Varying a nanobody against methylmalonyl-CoA mutase

The starting design was a nanobody modelled against methylmalonyl-CoA mutase, with all three of its binding loops (CDRs) resting on a largely acidic patch of helices and loops. All structures and effects described here came from computation, and none was measured in the laboratory.

Target sequence: MGGSSAVRVVVAKPGLDGHDRGVKVVVRALRDAGVEVVYTGLRQTPEMVVSAALEEDADAIGLSVLSGAHMTIFSRVMELLAENDARDITVFGGGIIPEADVPELTDMGVAKVFTPGTPTTEISDWVRENVHSLHAGTGSG

Starting nanobody: QLQLVESGGGLVQAGGSMRLSCAASRNVRVKPMGWHRQAPGKQRELVAKITYLKADYADSVKGRFTISRDNTKNTVYLQMNSLKVEDTAVYYCAAKERNSGEDYWGQGTQVTVSS

Folding the sequences together gives this model.
Amino acid sequence: MGGSSAVRVVVAKPGLDGHDRGVKVVVRALRDAGVEVVYTGLRQTPEMVVSAALEEDADAIGLSVLSGAHMTIFSRVMELLAENDARDITVFGGGIIPEADVPELTDMGVAKVFTPGTPTTEISDWVRENVHSLHAGTGSG
Amino acid sequence: QLQLVESGGGLVQAGGSMRLSCAASRNVRVKPMGWHRQAPGKQRELVAKITYLKADYADSVKGRFTISRDNTKNTVYLQMNSLKVEDTAVYYCAAKERNSGEDYWGQGTQVTVSS
């Protein structure tokens, strides 16, 4: 008798980083927890990520980034979401992000920043508790 | 609210070219956008779709039509080459409305291809 819609999350590793082993582990954990995941792959621009989220009717965007590019990437994603009346899409992040930058990320609307040592179950639990379907009950039955 | 206005239609001879424009009332650079057409007595059909830089086309227009966008002008284009009489239709610009089954639509622009 399960009637709830699965939440849909776009996961991306933007920037020039060519390593995705850690993000693939997170993608697997989210899927195992019943989250519908669209993984865009490596080296996605913020525009590609937001376009995918809009096309897929995503409930959230998860970004795995390294320091150096993280503030620019998150800022651009948040700007693009605002331009498209899509700030209701939850943005969360992970990877190597300096703790000193987390308050600024939170101020721009990033809902959560996970540290590299965070267990995947903590990430999947957070998504299940904090990301809600934006499109449940739309369309004709 | 997003508004879409098509222009550039008209009368053209078979074999000719025409470019349609769709001006958007706000930035659409990452919004899924498309062109559809409706010929007399037929259902509206997708002609071309663009999501950021990725474009997809109906088989009937591949190689002849090109969808593009100019983000500095909030405008999406449909370049139509090697036009055929069967391309005669009202052409509509559309944008995906998020979390809905309905798109935003323009009012359409008539394209008439004469032999």
């Amino acid at each position: 008798m399960g009637g709830s819609s699965a939440v849909r999350v776009v996961v991306a590793k933007p920037g020039l980083d060519g390593h995705d082993r850690g993000v693939k582990v997170v993608v697997r954990a989210l899927r195992d927890a019943g989250v519908e995941v669209v993984y865009t792959g490596l080296r996605q621009t913020p525009e590609m990520v937001v376009s995918a989220a809009l096309e897929e009717d995503a409930d959230a965007i998860g970004l795995s980034v390294l320091s150096g590019a993280h503030m620019t990437i998150f800022s651009r994603v948040m700007e693009l979401l605002a331009e498209n009346d899509a700030r209701d899409i939850t943005v969360f992040g992970g990877g190597i992000i300096p703790e000193a930058d987390v308050p600024e990320l939170t101020d721009m609307g990033v809902a959560k920043v996970f540290t590299p040592g965070t267990p995947t179950t903590e990430i999947s639990d957070w998504v299940r508790e904090n990301v809600h379907s934006l499109h449940a009950g739309t369309g004709s039955g | 609210q997003l508004q879409l206005v098509e222009s550039g239609g008209g009368l053209v001879q078979a074999g000719g070219s025409m470019r349609l424009s769709c001006a958007a009332s706000r930035n659409v650079r990452v919004k899924p956008m498309g062109w559809h057409r409706q010929a007399p007595g037929k259902q509206r059909e997708l002609v071309a779709k663009i999501t950021y830089l990725k474009a997809d086309y109906a088989d009937s227009v591949k190689g002849r039509f090109t969808i593009s966008r100019d983000n500095t002008k909030n405008t999406v284009y449909l370049q139509m080459n090697s036009l055929k009489v069967e391309d005669t239709a009202v052409y509509y610009c559309a944008a995906k409305e998020r979390n809905s089954g309905e798109d935003y639509w323009g009012q359409g622009t008539q394209v008439t291809v004469s032999s």

Residues are numbered sequentially along each chain, not by an antibody scheme. In CDR1, Arg26 and Arg29 formed salt bridges with the target's Asp85 and Glu83, while Val30 and Pro32 lay along the target helix bearing Glu47 and Glu55. Lys49, Thr51 and Tyr52 of CDR2 met the same helix. In CDR3, Lys96, Arg98 and Asn99 reached the target loops around Asp57, Asp88 and Leu134. Each variant was compared with its parent, the best design up to that point.

Asn99→Val was expected to reduce affinity. In the parent, this CDR3 asparagine made a backbone hydrogen bond to the target's Asp57 and rested against Leu134. The variant could not be placed reliably on the target, so any contacts made by the valine were unknown.

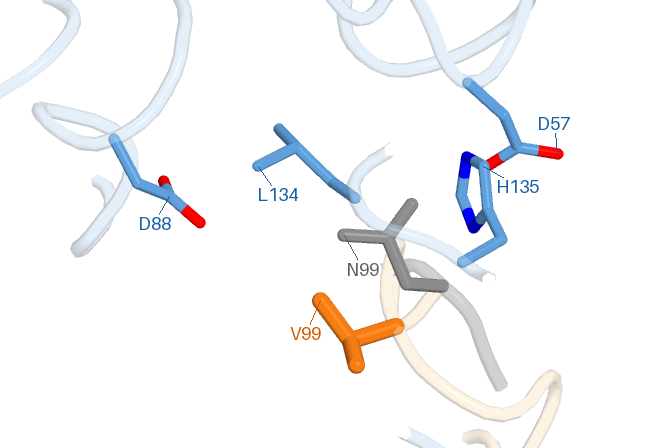
Asn99→Val, with the old side chain in gray, the new one in orange and target residues Asp57, Asp88, Leu134 and His135 in blue. Here and below, any dashes link polar atoms that lie close in one sampled model; only those that persist from model to model count as bonds in the text.

Next door, Arg98→His was expected to reduce affinity sharply. The arginine had lain against the target's Ala86 and Ile89 while forming a salt bridge with Asp88. No dependable pose emerged for the variant, but histidine is shorter and mostly uncharged, so it probably could not keep that bridge.

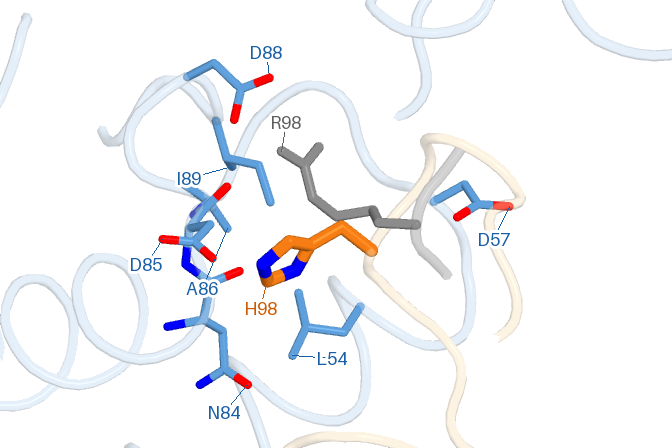
Arg98→His laid onto the parent's pose, near target residues including Ala86, Asp88 and Ile89.

A large reduction in affinity was predicted for Lys96→Val. This CDR3 lysine had paired with the target's Asp57, which a short hydrocarbon side chain cannot do. Loss of the charge pair was a plausible cause, although the variant's position on the target was uncertain.

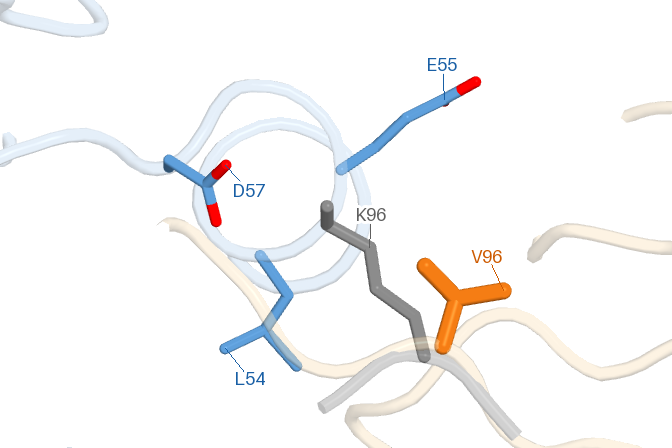
Lys96→Val laid onto the parent's pose, beside target residues Leu54, Glu55 and Asp57.

In CDR2, Thr51→Val was expected to leave affinity about the same. Threonine had touched the target's Glu55, and the similarly shaped valine touched both Glu55 and Ser51 on that helix. The binder's Arg98 also picked up a contact with target Leu54. These additions brought no clear advantage, and the starting design remained the parent.

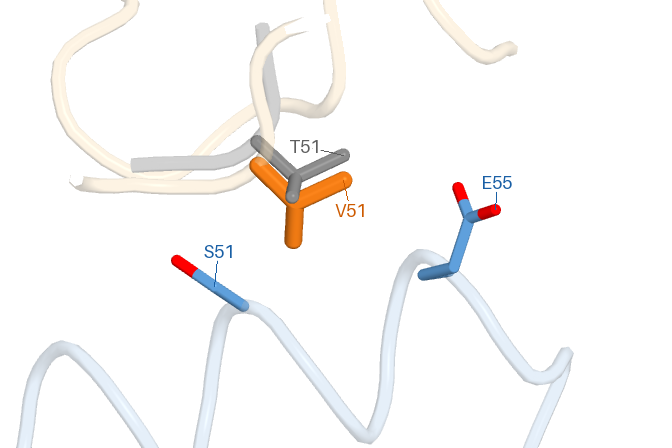
Thr51→Val beside the target's Ser51 and Glu55.

Arg98→Met was expected to reduce affinity greatly. Methionine is long and flexible, and might in principle cover the target's Ala86 and Ile89 as arginine did, but it has no charge to offer Asp88. The result suggested that a long side chain alone was not enough, though there was no trustworthy pose to confirm this.

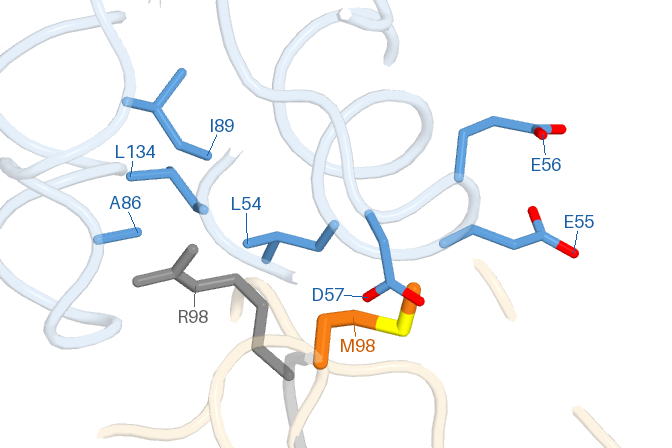
Arg98→Met laid onto the parent's pose, with target residues including Leu54, Asp57, Ala86 and Ile89.

For Thr51→Lys, the prediction was a steep reduction in affinity. Threonine had sat against the target's Glu55, so a positive charge might have seemed a natural match, yet the variant found no convincing placement. Perhaps lysine was too long for the space, or too close to the binder's Lys49, which already paired with that glutamate.

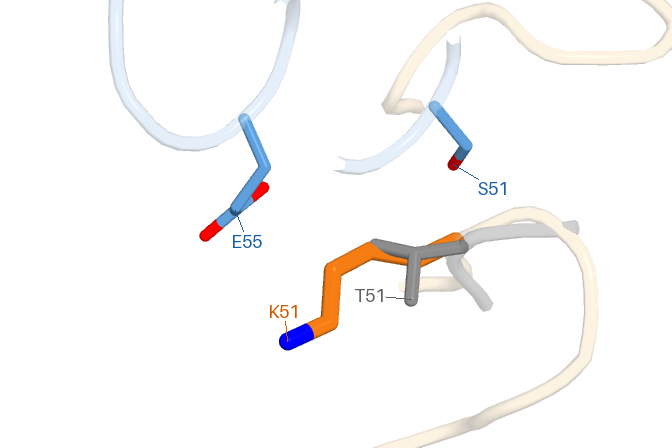
Thr51→Lys beside the target's Ser51 and Glu55.

In CDR1, Arg29→Glu was expected to enhance affinity. Arginine had bridged to the target's Glu83 and leaned on Leu80, but it also sat near the target's positively charged Arg76. Glutamate gave up the first two contacts and formed a salt bridge with Arg76, while the binder's Arg98 gained a contact with target Leu54. Turning repulsion into attraction apparently outweighed the losses, even with the target's negative Glu47 close by. This variant became the parent.

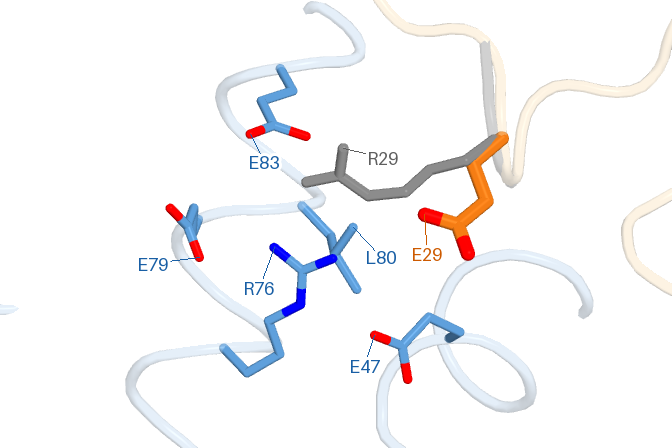
Arg29→Glu among target residues Glu47, Arg76, Glu79, Leu80 and Glu83.

Pro32→Asn was expected to reduce affinity by a wide margin. The proline had nestled against the target's Leu54 and Glu55, and no reliable pose was found without it. Proline offers a nonpolar ring and restricts the backbone, so a flexible, polar asparagine may have cost both packing and the shape of CDR1.

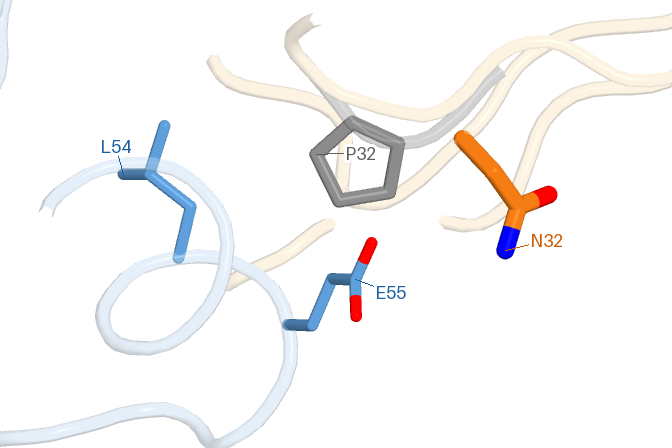
Pro32→Asn next to the target's Leu54 and Glu55.

Thr51→Val, now made on the Glu29 parent, was expected to enhance affinity. In this parent, threonine formed a hydrogen bond with the target's Glu55. Valine traded it for packing against target Ser51 and Glu55, and the binder's Arg98 lost its contact with target Leu54. A nonpolar surface seemed to suit this spot, although the earlier neutral result suggested that the benefit depended on the rest of the interface. Val51 was carried forward.

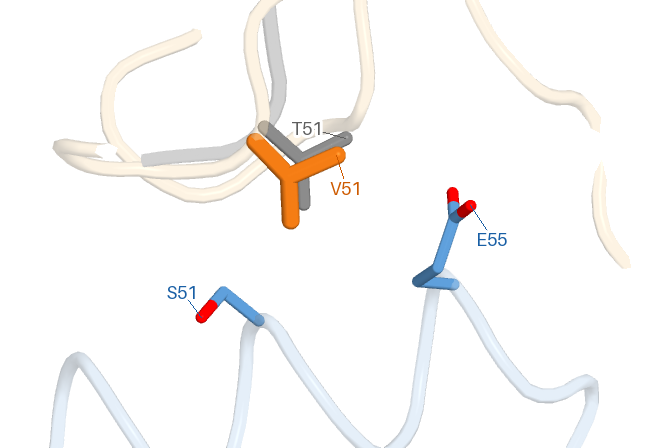
Thr51→Val in the Glu29 background, with the target's Ser51 and Glu55.

Enhanced affinity was predicted for Val51→Ile. Isoleucine met the same target residues, Ser51 and Glu55, and its extra carbon may have filled the space more snugly. Over in CDR3, Asn99 recovered the backbone hydrogen bond to target Asp57 and the Leu134 contact seen at the start, and also reached His135. Part of the gain may therefore have come from how the whole nanobody settled. The design with Glu29 and Ile51 became the parent.

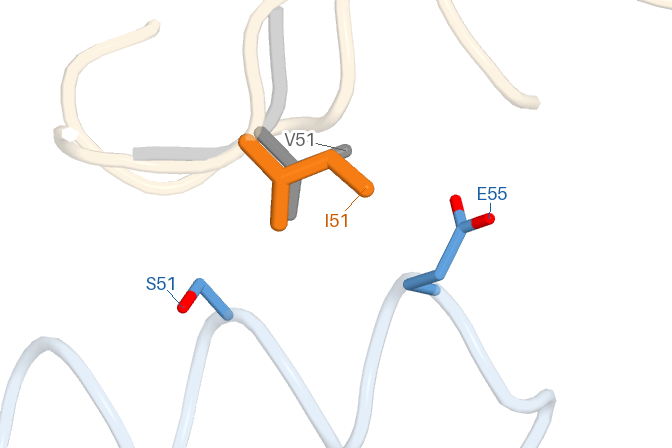
Val51→Ile beside the target's Ser51 and Glu55.

Lys31→Phe was expected to reduce affinity severely. This CDR1 lysine had only grazed the target's Leu54 and Asn84, whereas phenylalanine pressed against both, and the binder's Lys96 lost its own contact with Leu54. Those changes did not readily explain so large a drop. The ring may have crowded its neighbours, or the lysine's charge may have been useful near an acidic surface.

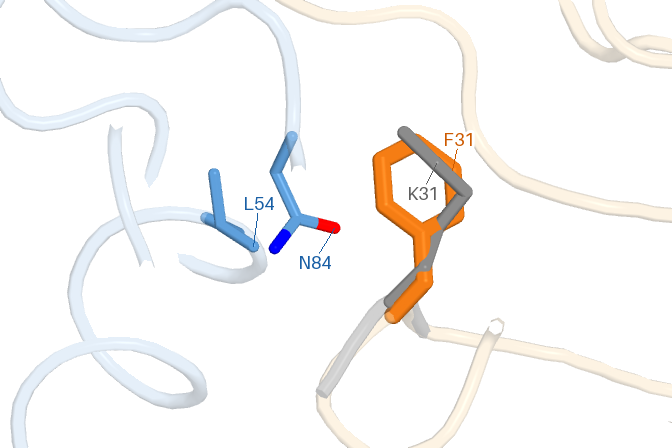
Lys31→Phe near the target's Leu54 and Asn84.

With Tyr52→His in CDR2, affinity was expected to fall. Both rings lay against the target's Glu47 and Met48, and the binder's Val30 even gained a contact with target Val50 and a backbone hydrogen bond to Ser51. The contacts thus gave no clear reason, though the smaller, more polar histidine might have covered the methionine less well.

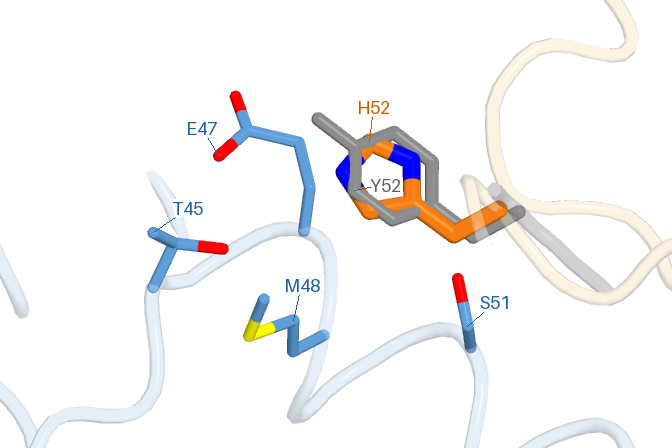
Tyr52→His with target residues Thr45, Glu47, Met48 and Ser51.

Pro32→Val was expected to reduce affinity heavily. Valine is nonpolar and close to proline in size, but the variant gave no credible pose to show whether it could still meet the target's Leu54 and Glu55. With both a polar and a nonpolar replacement faring badly, proline's ring shape or backbone constraint was the likelier requirement.

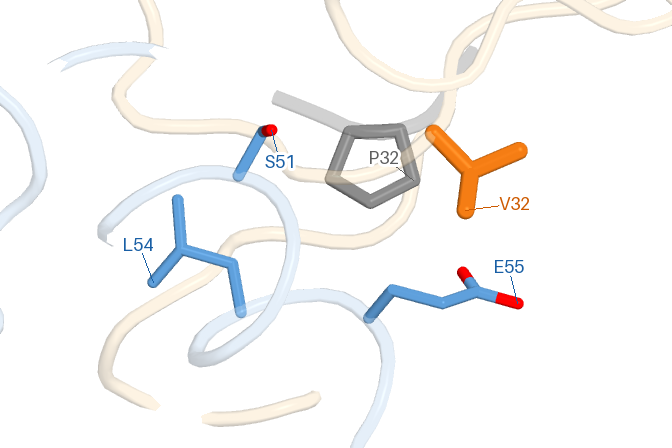
Pro32→Val laid onto the parent's pose, by target residues Ser51, Leu54 and Glu55.

Asn99→Val, repeated on the parent with Glu29 and Ile51, was expected to reduce affinity. The backbone hydrogen bond to the target's Asp57 and the packing against Leu134 and His135 gave way to glancing contacts with Asp88 and His135. The binder's Lys96 also lost target Leu54 and gained a hydrogen bond to the backbone of Glu55. Valine branches close to the main chain and may have shifted CDR3 out of its preferred shape.

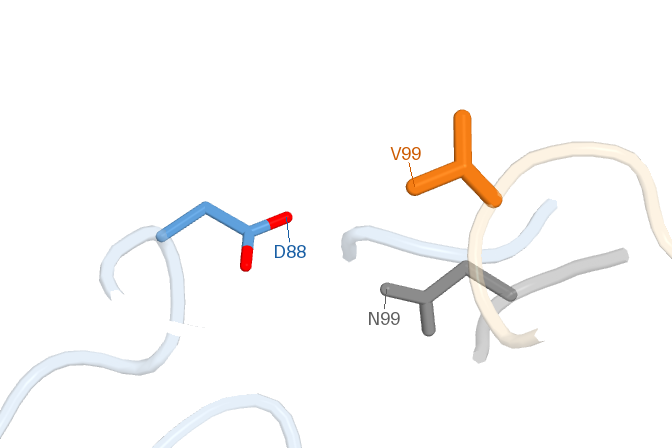
Asn99→Val near the target's Asp88, with the parent laid onto the variant's pose.

A reduction in affinity was predicted for Arg98→Lys. Lysine kept the salt bridge with the target's Asp88 and the contacts with Ala86 and Ile89, but lacked the hydrogen bond that arginine made in this parent to the backbone of target Asp85. The binder's Lys96 gained one to the backbone of target Glu55. Retaining the charge probably explained why the loss was milder than with histidine or methionine, while arginine's broader hydrogen-bonding tip seemed to add something beyond charge.

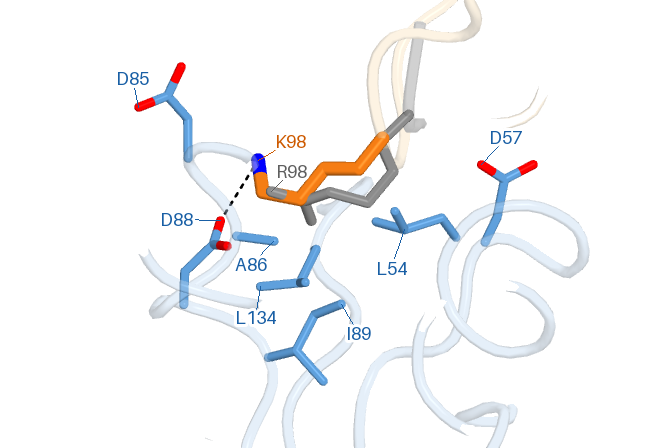
Arg98→Lys with target residues including Asp85, Ala86, Asp88 and Ile89.

The best design overall carried Arg29→Glu/Thr51→Ile. Together these mutations were expected to enhance affinity greatly over the start, and the interface was modelled with moderate confidence.

Final nanobody: QLQLVESGGGLVQAGGSMRLSCAASRNVEVKPMGWHRQAPGKQRELVAKIIYLKADYADSVKGRFTISRDNTKNTVYLQMNSLKVEDTAVYYCAAKERNSGEDYWGQGTQVTVSS

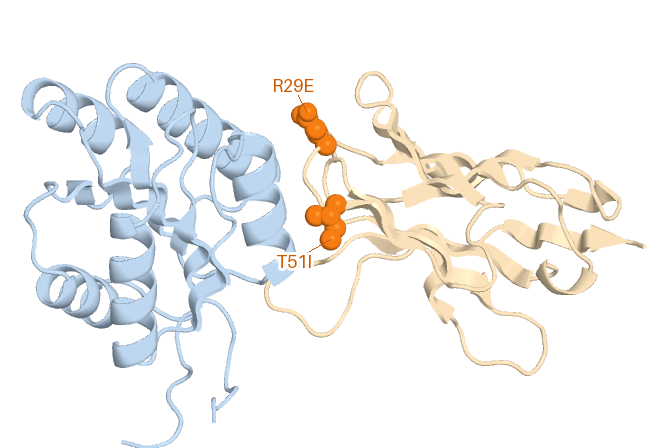
The final complex, with the target in pale blue, the nanobody in pale orange and the changed side chains, Glu29 and Ile51, as orange spheres.

The predictions favored a binder whose charges matched their immediate neighbours on the target. That meant Lys96 facing target Asp57 and Arg98 facing target Asp88, but a negative Glu29 facing target Arg76, despite the acidity of the wider patch. The binder's Arg26 also paired with target Asp85, though it was never varied. Along the target helix from Glu47 to Glu55, they favored close packing from a rigid proline at binder position 32, a branched nonpolar residue at 51, with isoleucine the best tried, and tyrosine over histidine at 52. At position 99, asparagine was preferred to valine in both backgrounds.

The changes to avoid, by the same predictions, were removing either of those positive charges in CDR3, replacing Pro32, and placing lysine at 51 or phenylalanine at 31. Even the conservative exchange of Arg98 for lysine was expected to cost affinity.